Scientist: The surface our binder covers is a patchwork of helices and loops, with valines and aromatic rings lying beside acidic side chains. It belongs to a CdiI immunity protein domain-containing protein from Pseudomonas.

The target sequence is: MYEYVEYVLANYFNVAIGYSEGEAVSILRVHLASNPTLFIGVRAHVKRAFGDENFSWKEALSRNDVVTFESESEAREYAQNLLWSQVLKL

The starting minibinder, 90 residues long, is: SQHEQLLNKMAGLAQETKQFDRQTSFRVSKDPGNEKLRRLAELFAKAADLLQKTVTILKKQPNFAVALGQTTPLRKEAQETLEEAAAVES

This is the structural model for those sequences.
């Protein structure tokens, strides 16, 4: 289980929170910069989840009400652009 | 109450529209020359913004008559925007 991935999706990117995607990225980046424990956890879990063939980005995005895609590969690409590239700058 | 019913209806529509915006905007990023997708993403982003503003007012304004007056033009414009998006899709 990737608790930091779930936390970020649920508390920043869930559409019920009300942020635009860009606002959510900006706010999360501020929080990561000011909280090293959170940053370390998020970075570690995002990297591990992308390396885990058994982790479904499609299901993670859908269960946290972020966005729904029909294909696992499209969902993975979306998550990579959002978390890997925009949030973490990896 | 009528206030709660309208808030719930608008919140659901805002959340759904925000997911369409995210999905469509991501697809535009992969196919930037697709004018139809680009127009859809613009329309969904505009509608999501108008609906989120509506939700914010309904949450903050306890007087339903005032909240209704303040949100009516936003809701009308959001509806027109979503109708245009439906026409683009057809």

Colleague: The binder lays its first helix across that surface. Every structure and outcome here is computed, and none has been confirmed by experiment. Each round makes one swap in the reference, meaning the best design so far, and is judged against it.

Scientist: We begin with F to R at position 26. What does the phenylalanine touch?

Colleague: It rests against the target's F69, E77 and Y78. With arginine, predicted binding is much weaker. The new side chain reaches the same residues and forms a salt bridge with E77, but that probably cannot repay the cost of putting a charge among aromatic rings.

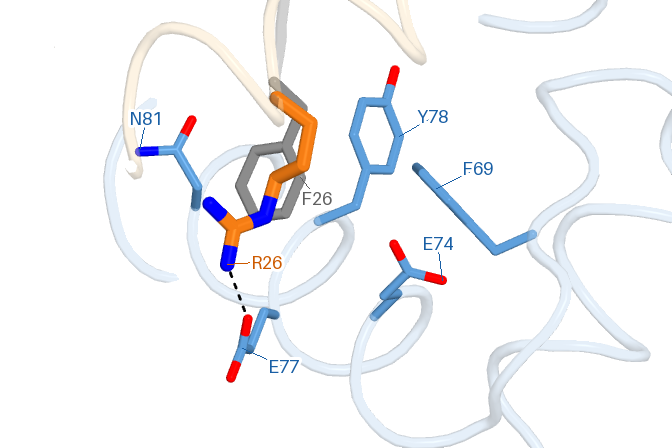
F to R at position 26, with the old side chain gray, the new one orange, and target residues including F69, E77 and Y78 blue. Throughout, dashed lines are the polar contacts of just the one model drawn; some don't hold up in repeat predictions, and the text doesn't count them.

Scientist: And next door, R to D at position 27?

Colleague: The arginine forms salt bridges with target E70 and E74. The modelled interface deteriorates sharply, and the binder can no longer be placed reliably. Those glutamates would presumably repel an aspartate.

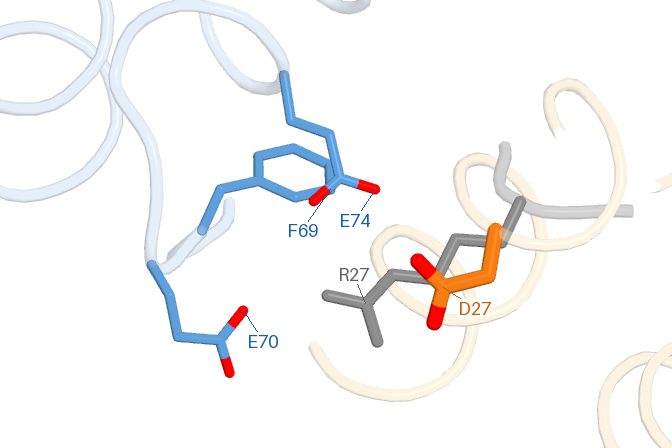
R to D at position 27, overlaid on the earlier pose beside target F69, E70 and E74.

Scientist: What about R to M at position 27, facing those same glutamates?

Colleague: Predicted binding is weaker. The binder sits differently, with methionine against target T37 and L38, which suggests that the positive charge helps hold the original arrangement.

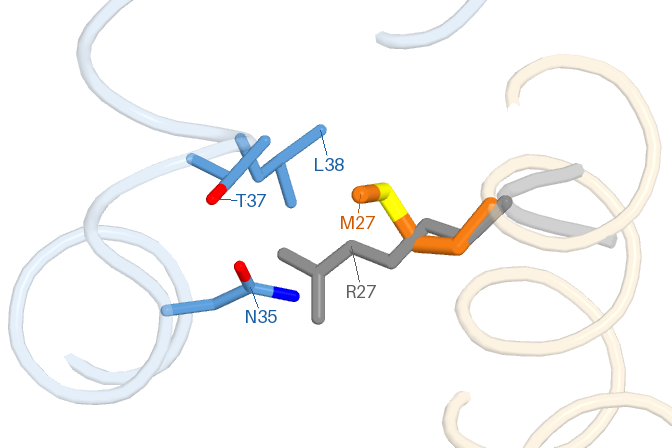
R to M at position 27, with the old binder overlaid on the new pose near target N35, T37 and L38.

Scientist: In the binder's second helix, how does Q to L at position 52 fare?

Colleague: The glutamine only grazes target G18, and the swap leaves predicted binding essentially unchanged. Leucine finds no lasting partner, so this edge position seems to contribute little. The reference keeps glutamine.

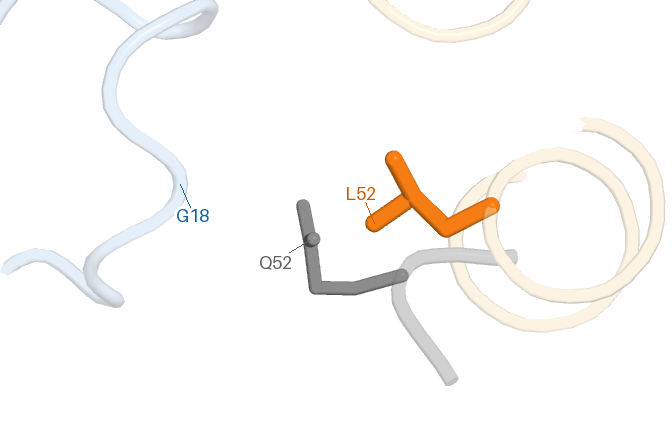
Q to L at position 52, near target G18.

Scientist: Back in the first helix, what comes of R to K at position 22?

Colleague: The arginine hydrogen-bonds to the backbone of target F13 and V66 and leans on V67. Lysine makes the modelled interface deteriorate badly. It keeps those contacts and adds target V15, so the contacts do not explain the loss. Perhaps arginine's broad, flat end fills the site better.

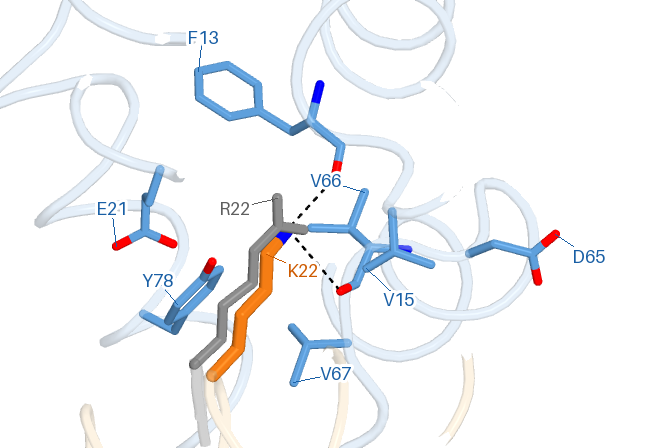
R to K at position 22, among target F13, V15, V66 and V67.

Scientist: Further along, K to I at position 30?

Colleague: That lysine pairs with the target's E74 and E77. Predicted binding becomes far weaker, with no dependable placement for the binder. Isoleucine cannot form salt bridges, so this end of the helix probably loses an anchor.

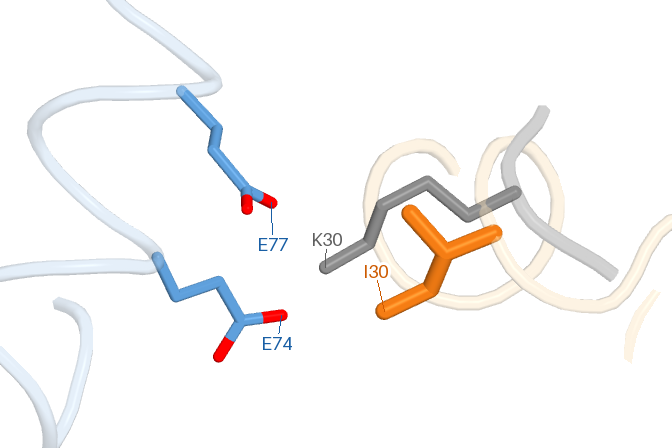
K to I at position 30, overlaid on the earlier pose beside target E74 and E77.

Scientist: This round has R to Y at position 22, replacing the arginine that bonds to target F13 and V66.

Colleague: The modelled interface deteriorates greatly. Tyrosine lies against target V15, E21, V66 and V67, and both it and binder K18 hydrogen-bond to the backbone of target Y19. These gains apparently fail to make up for the arginine, and the starting design remains the reference.

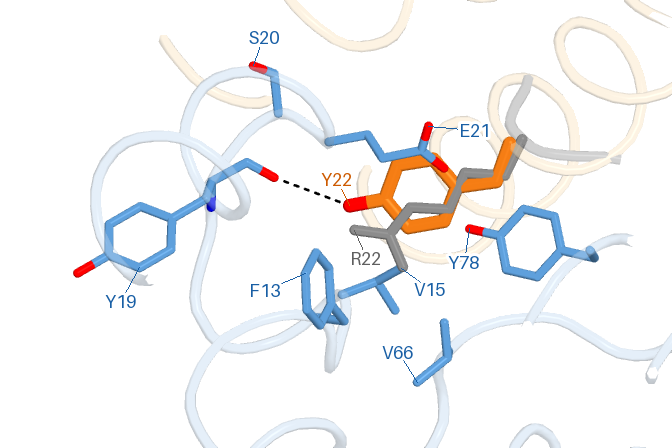
R to Y at position 22, with target V15, Y19, E21 and V66.

Scientist: What happens with Q to K at position 19?

Colleague: The glutamine sits against target V15, V66 and V67. Predicted binding is stronger with lysine, and this variant becomes the reference. It stays on V15 and forms a salt bridge with target D65, the likely source of the gain.

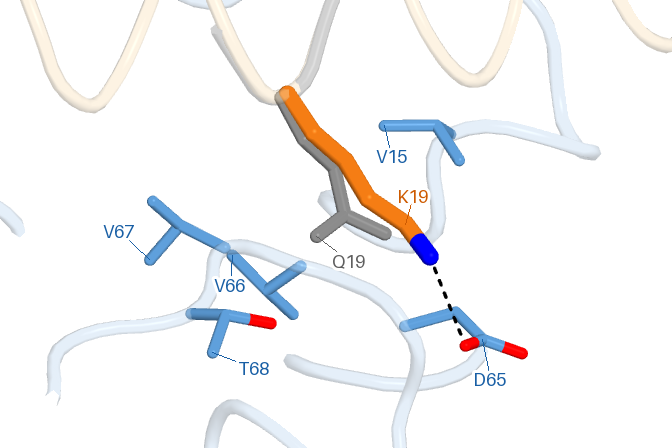
Q to K at position 19, near target V15, D65, V66 and V67.

Scientist: And R to E at position 22, where arginine still holds the target's backbone?

Colleague: Far weaker predicted binding follows, and the binder's position becomes uncertain. Glutamate cannot donate hydrogen bonds to backbone carbonyls, and nearby target E21 may repel it.

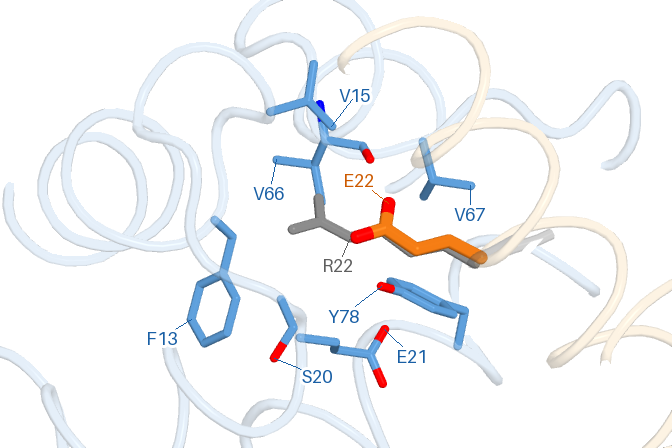
R to E at position 22, overlaid on the earlier pose near target F13, E21 and V66.

Scientist: How about R to F at position 22, at that same spot by target F13, V66 and V67?

Colleague: The modelled interface holds about level, so arginine stays. Phenylalanine nestles among target V15, E21, V66, V67 and Y78, and this packing may compensate for the lost hydrogen bonds. Tyrosine's extra hydroxyl might force a less favorable fit, though the contacts leave that open.

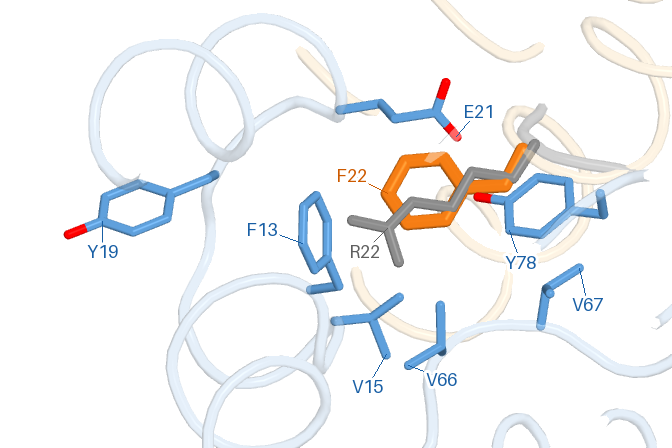
R to F at position 22, among target V15, E21, V66, V67 and Y78.

Scientist: What does F to L at position 26 do?

Colleague: In the current reference, the ring touches target F69, E74, E77 and Y78. Predicted binding hardly moves, and phenylalanine is retained. Leucine covers the same residues, although binder R27 and K30 lose their salt bridges to target E74. Hydrophobic bulk seems to matter more here than aromaticity.

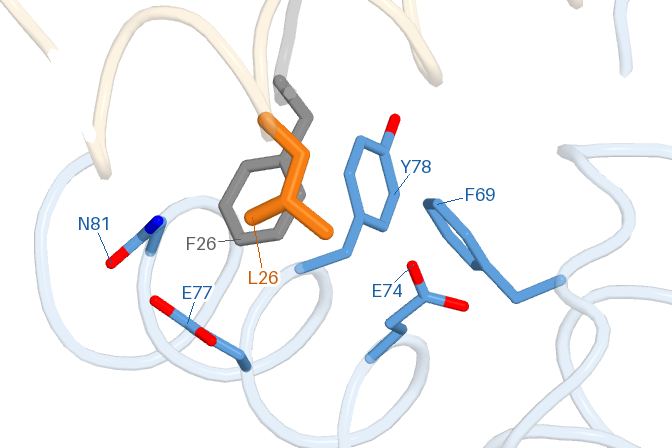
F to L at position 26, against target F69, E74, E77 and Y78.

Scientist: Then comes K to Y at position 19, where lysine touches target V15 and pairs with D65.

Colleague: Here the modelled interface deteriorates steeply. Tyrosine spreads over target V15, D65, V66, V67 and T68, but the salt bridge is gone. Charge appears to be worth more than coverage, and the ring may also fit awkwardly.

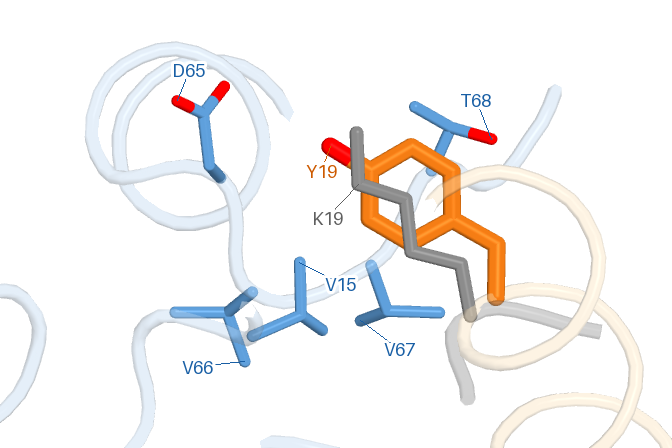
K to Y at position 19, with target V15, D65, V66, V67 and T68.

Scientist: What about F to K at position 20?

Colleague: This phenylalanine has no consistent contact with the target. The modelled interface improves, and the swap joins the reference. Lysine has no regular partner either, though binder R22 now touches target V15. The contacts offer no clear explanation, but extra positive charge may suit this acidic surface.

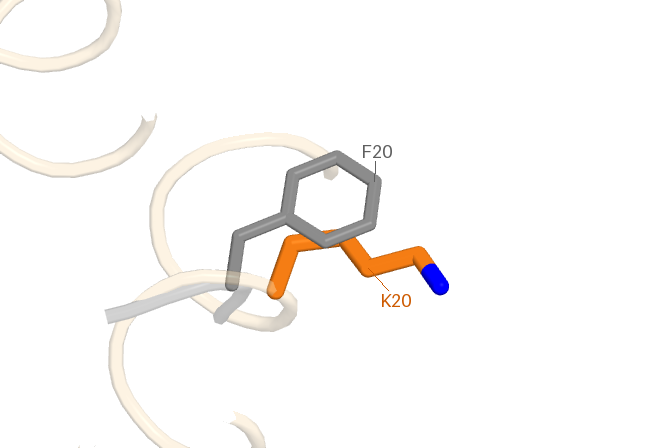
F to K at position 20, with no target residue close enough to draw.

Scientist: And K to R at position 18, where lysine rests on target V15?

Colleague: Arginine gives stronger predicted binding and is carried forward. It touches target S20 as well as V15. Meanwhile, binder R22 trades its V15 contact for a hydrogen bond to the backbone of target Y19, and binder F26 and Q52 reach target N81 and G18, respectively. The benefit may come from these small adjustments together.

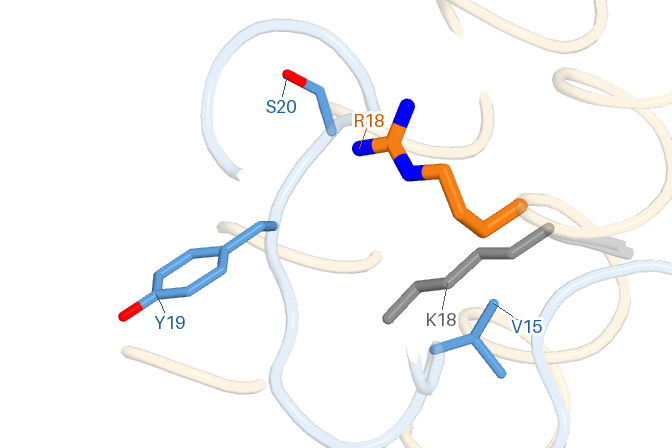
K to R at position 18, beside target V15, Y19 and S20.

Scientist: A helical turn earlier, how does Q to L at position 15 fare?

Colleague: Glutamine lies on target V15 and A16. After the swap, predicted binding is much weaker. Leucine touches the same residues, so the contacts leave this unexplained. Possibly this edge of the interface prefers a polar group.

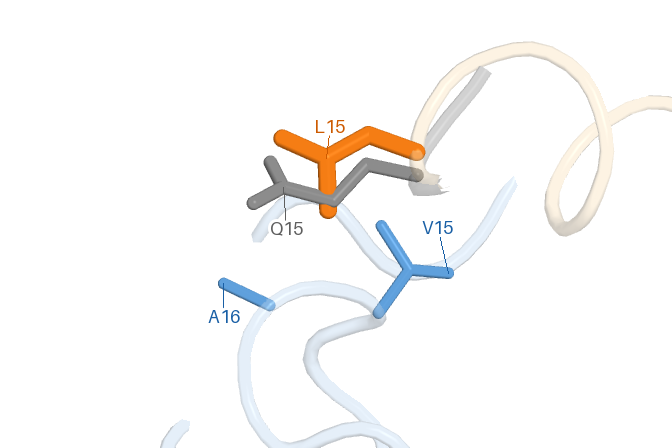
Q to L at position 15, against target V15 and A16.

Scientist: What follows from R to H at position 18, where arginine spans target V15 and S20?

Colleague: Predicted binding is about the same, and the reference stands. Histidine touches only V15, which suggests that reaching S20 is not by itself why arginine outdoes lysine.

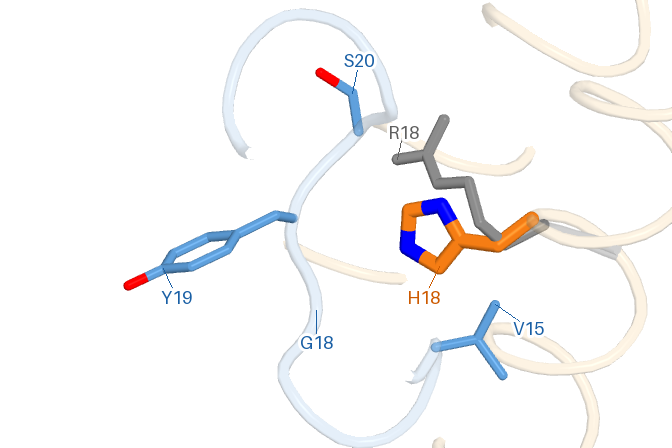
R to H at position 18, near target V15, G18, Y19 and S20.

Scientist: Which design comes out best overall?

Colleague: The one combining Q to K at position 19, F to K at position 20 and K to R at position 18. Its predicted binding is far stronger than the starting design's, and its interface is modelled with confidence.

Its sequence is: SQHEQLLNKMAGLAQETRKKDRQTSFRVSKDPGNEKLRRLAELFAKAADLLQKTVTILKKQPNFAVALGQTTPLRKEAQETLEEAAAVES

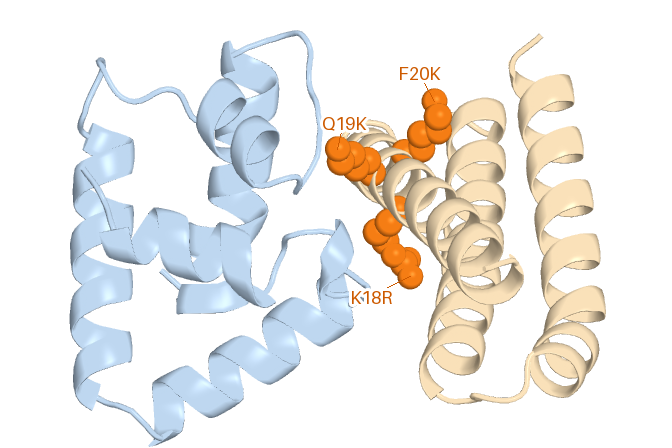
The whole final complex, with the target pale blue, the binder pale orange, and side chains that differ from the start as orange spheres.

Scientist: So what does this target want from a binder?

Colleague: The predictions favor a helix whose positive charges meet the target's acids: binder K19 at target D65, binder R27 at target E74, and binder K30 at target E74 and E77. Between them, position 26 suits a hydrophobic side chain, phenylalanine or leucine, against target F69 and Y78. Position 22 suits an arginine bonded to the target's backbone, with phenylalanine a comparable alternative. Around that core, they favor glutamine at binder position 15, arginine or histidine at 18, and lysine at 20.

They argue against giving up the positive charge at 19, 27 or 30, and against arginine at 26, leucine at 15, or lysine, tyrosine or glutamate at 22. On this surface, a side chain that looks similar or touches more of the target can still give weaker predicted binding.